Researcher: This site on putative minor capsid protein 1 from Gutmannvirinae asks a binder to cover hydrophobic side chains while accommodating charges of both signs and the polar backbone of an N-terminal loop. The starting design is a helical minibinder of 69 residues.

Target: MMKPIPKHLLIHTVQYAEYTGTSGGWGGTGGSYKPAVAYKQVRMEPSTKLLTDSTGNSVSAKAVLFIDMVNSDYNNNIPKEKSKITFEGITFIVGQVDYLYARTLHHLEVYLV

Starting binder: DIEREFEVFRRFVERTRLSEEEIYELFVDNMDEVLEEMGLSEAERKRKIKEMFKLFLPTVRERIRERNQ

Folding the sequences together gives this model.
């Protein structure tokens, strides 16, 4: 079985605020959010991946967040699209969540816009 | 299966800015467990891992060059 991502490579902490609704508008900045909670033992990387939204339009991710199912502390709360991730004072919106399976779900790649 | 597990490893390496040393460490650790599950002895695993990494190394170095652009 593929080993979990080692903790010494999961060096970041981010704040996660889950999107709860559509009150007040369009896009991620117009919605309602739960109070922020920490995701610990995660890894942020820059990204230029092109994401396709539901209307077929492209948007470039700015970052990807790695969450390891074993070694990361994510409060058993898989991030939802449209939610906020804040890292080092910069706030991103969750655009896409990729699930990476080995024998079982191994880790997530969370693309941020 | 082993192909799916290697794909998970490859995507992580491709999407992170790990050093060559960090990539080697991950490669060794993951390959040793896979080869042990296949029944190879410790000596066989060490030799096989060295051979496999030599084949993988050009890919690792090309990835590092590309991301440093």
């Amino acid at each position: 079985m593929m080993k979990p991502i080692p903790k010494h490579l999961l060096i970041h902490t981010v704040q996660y605020a889950e999107y709860t609704g559509t009150s007040g508008g369009w896009g991620g900045t117009g919605g309602s959010y739960k109070p922020a909670v920490a995701y610990k033992q995660v890894r942020m990387e820059p990204s230029t991946k092109l994401l396709t939204d539901s209307t077929g339009n492209s948007v470039s991710a700015k970052a990807v967040l790695f969450i390891d199912m074993v070694n990361s502390d994510y409060n058993n709360n898989i991030p939802k699209e449209k939610s906020k991730i804040t890292f080092e004072g910069i706030t991103f919106i969750v655009g896409q969540v990729d699930y990476l399976y080995a024998r079982t779900l191994h880790h997530l790649e969370v693309y941020l816009v | 299966d082993i192909e799916r597990e290697f794909e998970v490893f490859r995507r992580f390496v491709e999407r992170t800015r790990l050093s060559e040393e960090e990539i080697y460490e991950l490669f060794v650790d993951n390959m040793d467990e896979v080869l042990e599950e296949m029944g190879l002895s410790e000596a066989e695993r060490k030799r096989k891992i060295k051979e496999m990494f030599k084949l993988f190394l050009p890919t690792v170095r090309e990835r590092i060059r590309e991301r440093n652009q």

Modeller: Every structure and binding effect we discuss is a computational prediction, not a measurement. Each candidate makes its changes in the current lead, the best binder so far, and is compared with it.

Researcher: Is binding to the target worse or better with E22R?

Modeller: Worse, by prediction, so the starting design stays. Binder Glu22, in helix 2, rests against target Leu9, whereas arginine only grazes the target's His8 and Leu9. Poorer packing here may be the cost, even though binder Phe12 now reaches that leucine.

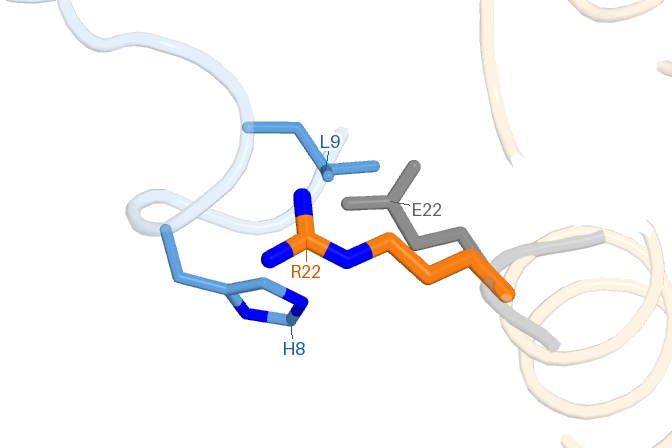
E22R beside target His8 and Leu9, with the old side chain gray, the new one orange and target residues blue. These views use one predicted model apiece and draw its polar contacts as dashes; the description keeps to bonds found in a majority of the models.

Researcher: Tell me if E33S compromises binding.

Modeller: It doesn't; predicted binding strengthens, and this becomes the current lead. Serine keeps helix 2 against target Lys3 and adds a hydrogen bond to the backbone of target Met1. Binder Glu5 and Glu37 also gain salt bridges to target Arg103. Removing a long acidic side chain may help these neighbours settle.

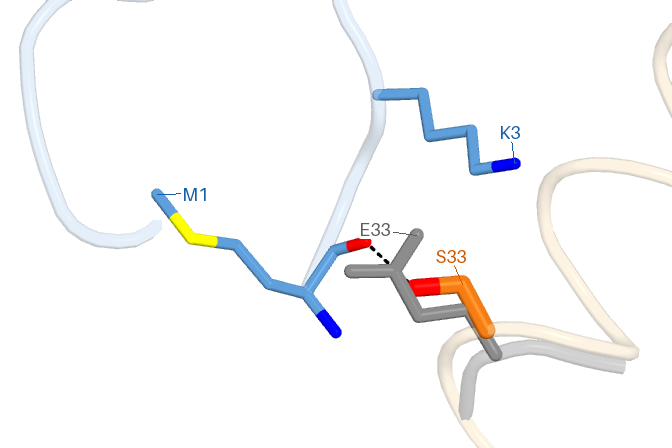
E33S with target Met1 and Lys3.

Researcher: Would E5Y make a stronger or a weaker candidate?

Modeller: Much weaker, the prediction suggests. Binder Glu5, in helix 1, touches the target's Met1, Met2 and Ala102, hydrogen-bonds to its Met2 backbone and pairs with its Arg103. Tyrosine keeps only the packing against Met2, so it probably cannot tie the two target loops together as the carboxylate does.

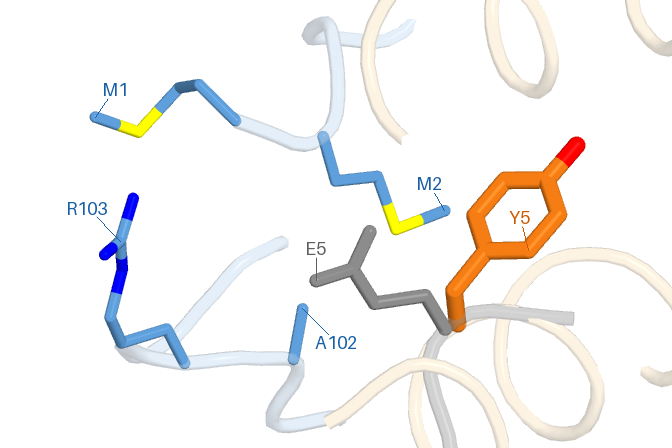
E5Y with target Met1, Met2, Ala102 and Arg103.

Researcher: Is binding worse or better with F53W?

Modeller: Better in the model, and the change is carried forward. Neither phenylalanine nor tryptophan at this helix 3 position makes a lasting contact with the target, so the contacts don't explain the gain.

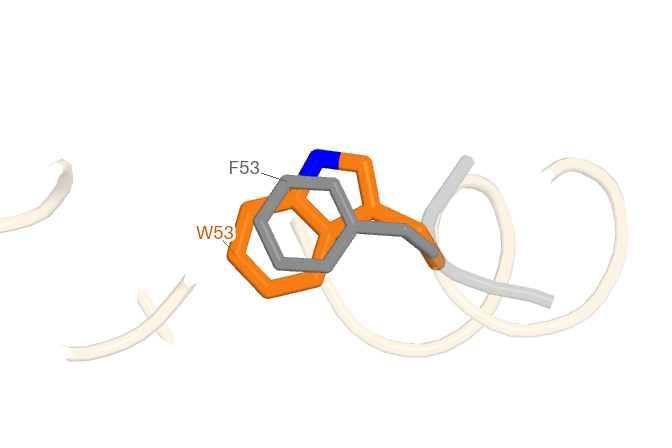
F53W, with no target residue near enough to draw.

Researcher: Does F12R compromise binding?

Modeller: Yes, predicted binding suffers badly. Binder Phe12, in helix 1, lies on target Ile5 and Phe66. The arginine variant cannot be placed reliably, so its contacts are unknown, but burying a charge against that hydrophobic patch is likely to be costly.

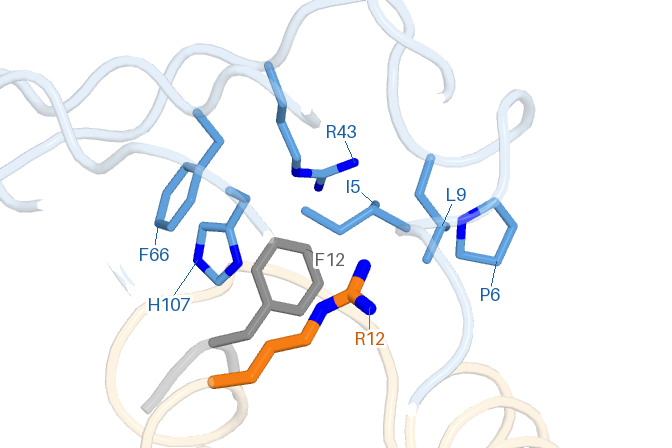
F12R laid onto the earlier design's pose, with target residues including Ile5, Arg43 and Phe66.

Researcher: Should F9H be considered a gain-of-binding variant?

Modeller: No, the computed effect is about neutral, and the current lead stands. Histidine in helix 1 meets target Met2 as phenylalanine does, suggesting that either ring serves. Binder Arg11 stops packing against target Glu109, at little apparent cost.

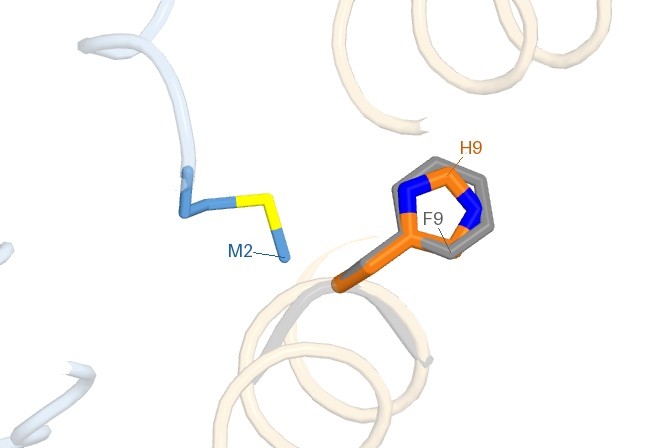
F9H beside target Met2.

Researcher: Is binding worse or better with E5K?

Modeller: Worse, as modelled. Lysine still touches target Met2, but loses the bond to its backbone and the contacts with target Ala102 and Arg103. Binder Glu37 also loses its salt bridge to that arginine. This again points to a need for the carboxylate.

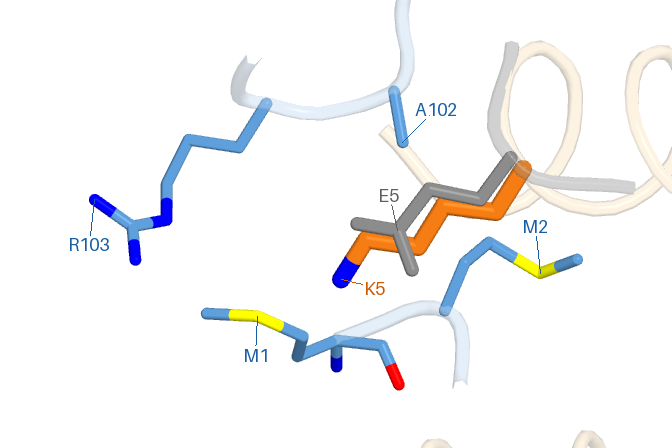
E5K with target Met1, Met2, Ala102 and Arg103.

Researcher: Tell me if E5W/F9Y compromises binding.

Modeller: Yes, the predicted loss is large. Binder Trp5 touches only target Met2, without the backbone hydrogen bond, and binder Tyr9 loses steady contact with the target. Removing the glutamate is a plausible cause, but the two changes aren't separated here.

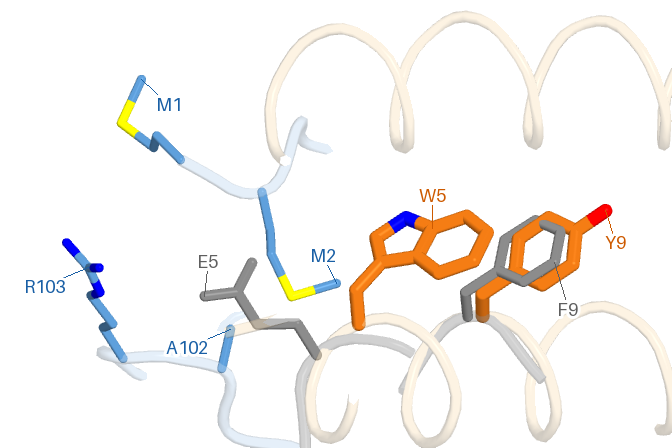
E5W/F9Y with target Met1, Met2, Ala102 and Arg103.

Researcher: Would R11N be a stronger or a weaker candidate?

Modeller: Neither; it seems equivalent in the model and isn't kept. Binder Arg11, in helix 1, forms salt bridges with target Asp98 and Glu109 and lies against target Leu100, which asparagine merely brushes. Those bridges may be worth little overall, perhaps because the arginine also sits near the positive target Lys49.

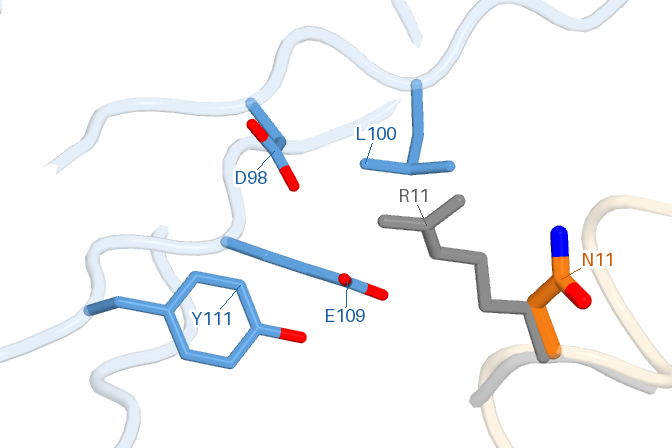
R11N with target Asp98, Leu100, Glu109 and Tyr111.

Researcher: Is binding worse or better with F9W/F12L?

Modeller: Far worse, by prediction. Binder Trp9 hardly reaches target Met2. Binder Leu12 still covers target Ile5 and Phe66 and adds His107, while binder Arg15 loses its salt bridge to target Glu109. Shape may matter beyond hydrophobicity, though either change could be responsible.

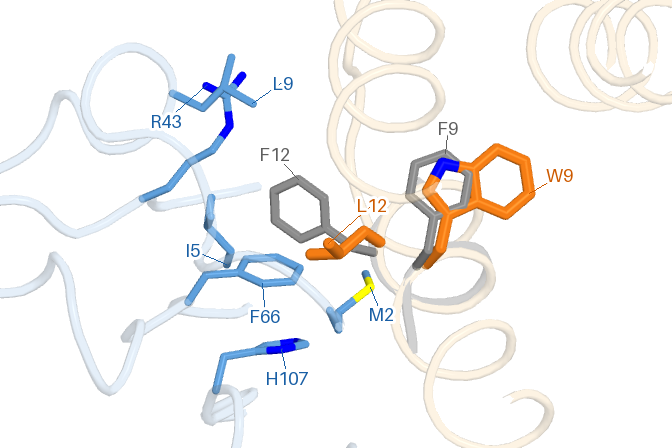
F9W/F12L with target residues including Met2, Ile5, Phe66 and His107.

Researcher: Does R17K compromise binding?

Modeller: Yes, computed binding weakens. In the loop after helix 1, both residues lie against target Glu45 and Pro46 and hydrogen-bond to that glutamate through their backbone. Only the packing of binder Arg11 against target Glu109 disappears, as it does with the neutral F9H, so the contacts leave this unexplained.

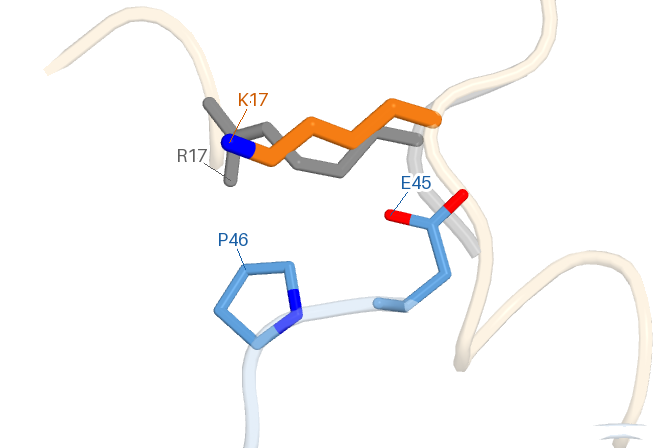
R17K beside target Glu45 and Pro46.

Researcher: Should E5I/S33G count as a gain-of-binding variant?

Modeller: No, it is predicted to lose heavily, and no dependable bound structure emerges. Isoleucine cannot make the glutamate's hydrogen bond to target Met2, and glycine removes the side chain beside target Lys3 and may loosen helix 2. Their shares of the loss are unknown.

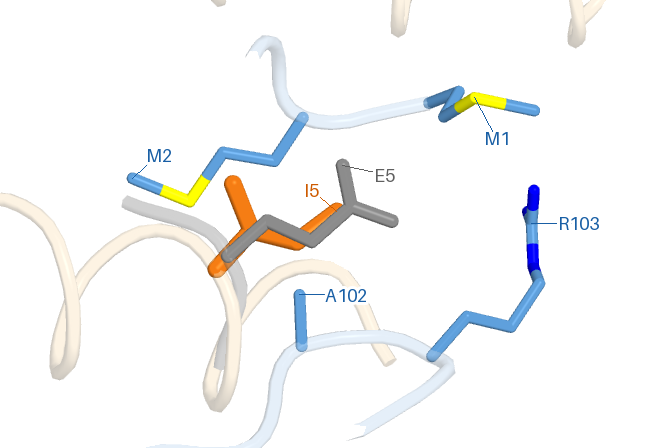
The E5I change with target Met1, Met2, Ala102 and Arg103.

Researcher: Is binding worse or better with V8I/N30K?

Modeller: Worse in the model. Binder Ile8 keeps valine's contacts with target Ala102 and His106. In helix 2, binder Asn30 touches target Met2 and bonds to the backbone of target Lys3, whereas lysine only skims Lys3. Binder Glu5 loses its backbone bond too. I suspect those lost bonds, though neither change is isolated.

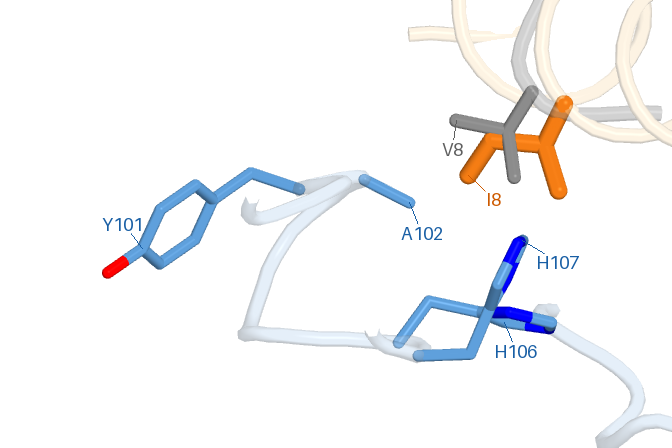
The V8I change with target Tyr101, Ala102, His106 and His107.

Researcher: Tell me if F12M/L18I compromises binding.

Modeller: Yes, severely, according to the prediction. In the current lead, binder Phe12 covers target Ile5 and Phe66, and Leu18 in the binder's loop meets target Leu9. The variant has no trustworthy placement, so a poorer hydrophobic fit is only an inference.

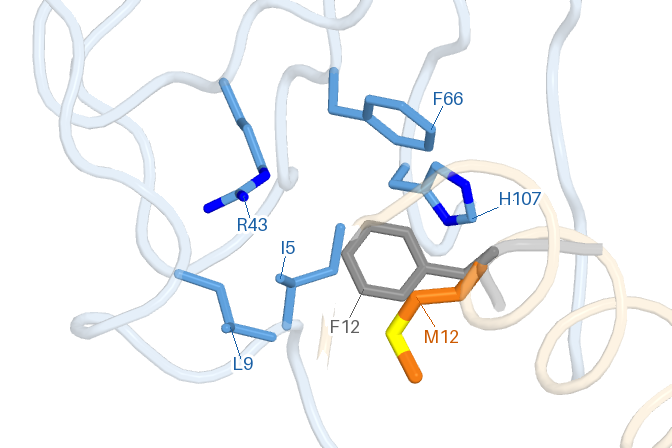
The F12M change with target residues including Ile5, Leu9 and Phe66.

Researcher: Would E5Y/E25K be stronger or weaker?

Modeller: Much weaker, as computed, with a placement too uncertain to read contacts from. Binder Glu25, in helix 2, has only a glancing contact with target His8 to lose. E5Y is very damaging alone and could account for the result.

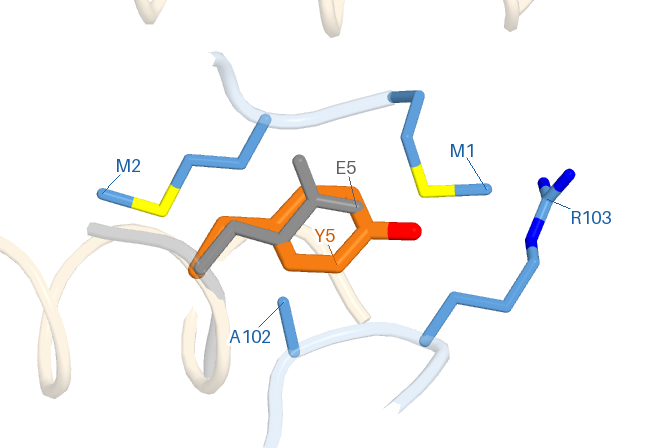
The E5Y change with target Met1, Met2, Ala102 and Arg103.

Researcher: Is binding worse or better with E25N?

Modeller: Neither; predicted binding is about unchanged, so the glutamate stays. Asparagine gives up the faint contact with target His8, which suggests that this position contributes little to the interface.

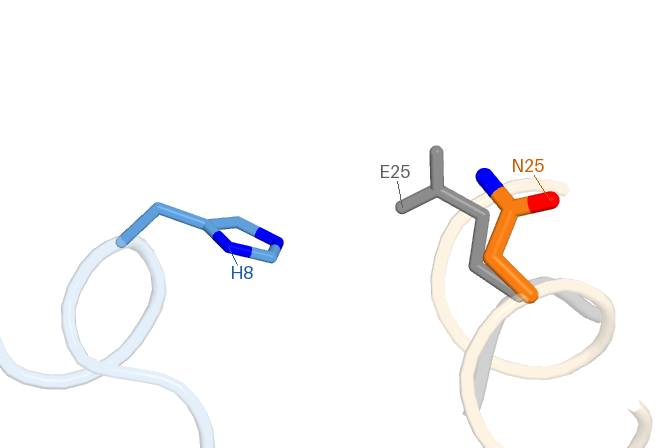
E25N near target His8.

Researcher: Does F12Y/E22Y compromise binding?

Modeller: Yes, modelled binding falls. Binder Tyr12 keeps target Ile5 and Phe66 and adds the target's Pro6, Leu9, His106 and His107. Binder Tyr22 leaves target Leu9 to hydrogen-bond with target His8. However, binder Thr16 stops packing against target Glu45, and binder Arg17 loses its backbone bond to it. The new contacts may come at that loop's expense.

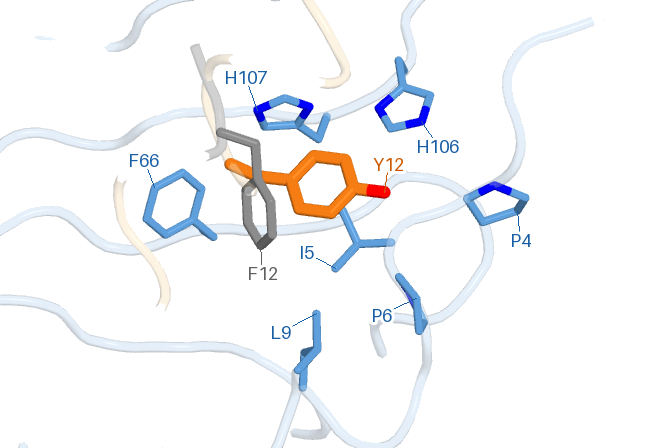
The F12Y change with target residues including Ile5, Pro6, Leu9 and Phe66.

Researcher: Should S33A be considered a gain-of-binding variant?

Modeller: No, the prediction is about neutral, and serine remains. Alanine still touches target Lys3 but cannot make the hydroxyl's bond to target Met1. The earlier gain therefore probably owes more to replacing glutamate with something small than to that bond.

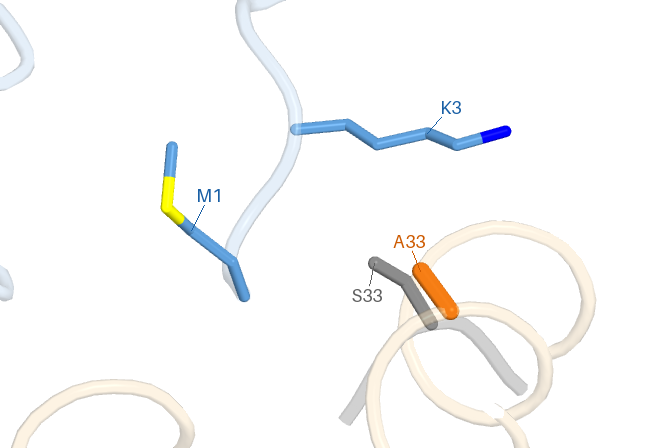
S33A with target Met1 and Lys3.

Researcher: Is binding worse or better with L26Y/V34S?

Modeller: Better, by prediction, and both helix 2 changes are kept. Binder Leu26 touches target Pro6 and Leu9; tyrosine instead lies along the target's Lys3, Pro4, Ile5 and Pro6 and hydrogen-bonds to the Lys3 backbone. Binder Ser34 turns valine's slight contact with target Met1 into a bond to its backbone. Both hydroxyls plausibly suit a loop with backbone groups available, though neither change can take sole credit.

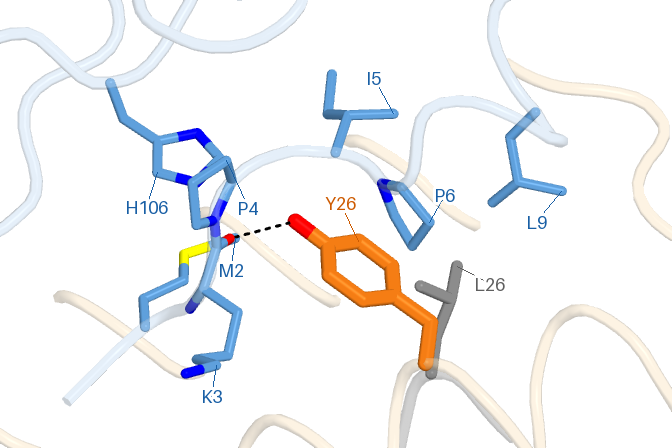
The L26Y change with target residues including Lys3, Pro4, Ile5 and Pro6.

Researcher: Which design is best overall?

Modeller: The one carrying L26Y/E33S/V34S/F53W, which is predicted to bind far better than the start.

Final binder: DIEREFEVFRRFVERTRLSEEEIYEYFVDNMDSSLEEMGLSEAERKRKIKEMWKLFLPTVRERIRERNQ

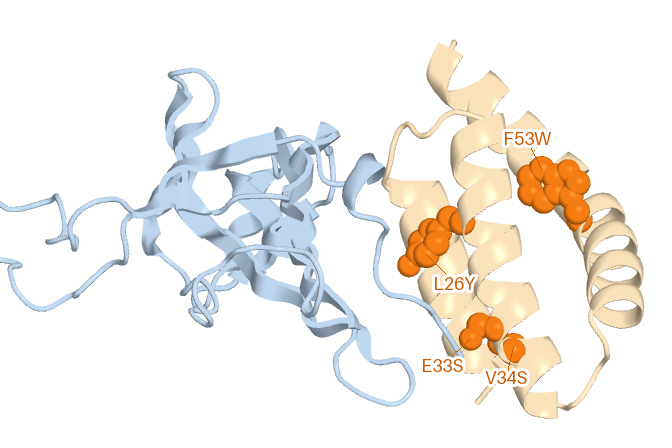
The whole final complex, with the target pale blue, the binder pale orange and side chains that differ from the start as orange spheres.

Researcher: What does this target want from a binder?

Modeller: The predictions favor hydrogen bonds to the target's N-terminal backbone, from Met1 to Lys3, beside a well-fitted hydrophobic contact. On binder helix 1, that means glutamate at 5, linking target Met2 and Arg103, and phenylalanine at 12, over target Ile5 and Phe66. Every candidate that replaces either fares worse, although many carry a second change.

On helix 2, they favor a small residue at 33 and the pair Tyr26 and Ser34, with Asn30 and Glu37 retained as further partners for the target backbone. Binder Arg17 is preferred to lysine, Glu22 to arginine and, away from the interface, Trp53 to phenylalanine. The binder tolerates histidine at 9 and asparagine at 11 or 25.

They argue against aromatic or positive side chains at binder position 5, arginine on the target's hydrophobic patch, and added bulk that comes with a looser hold on target Glu45.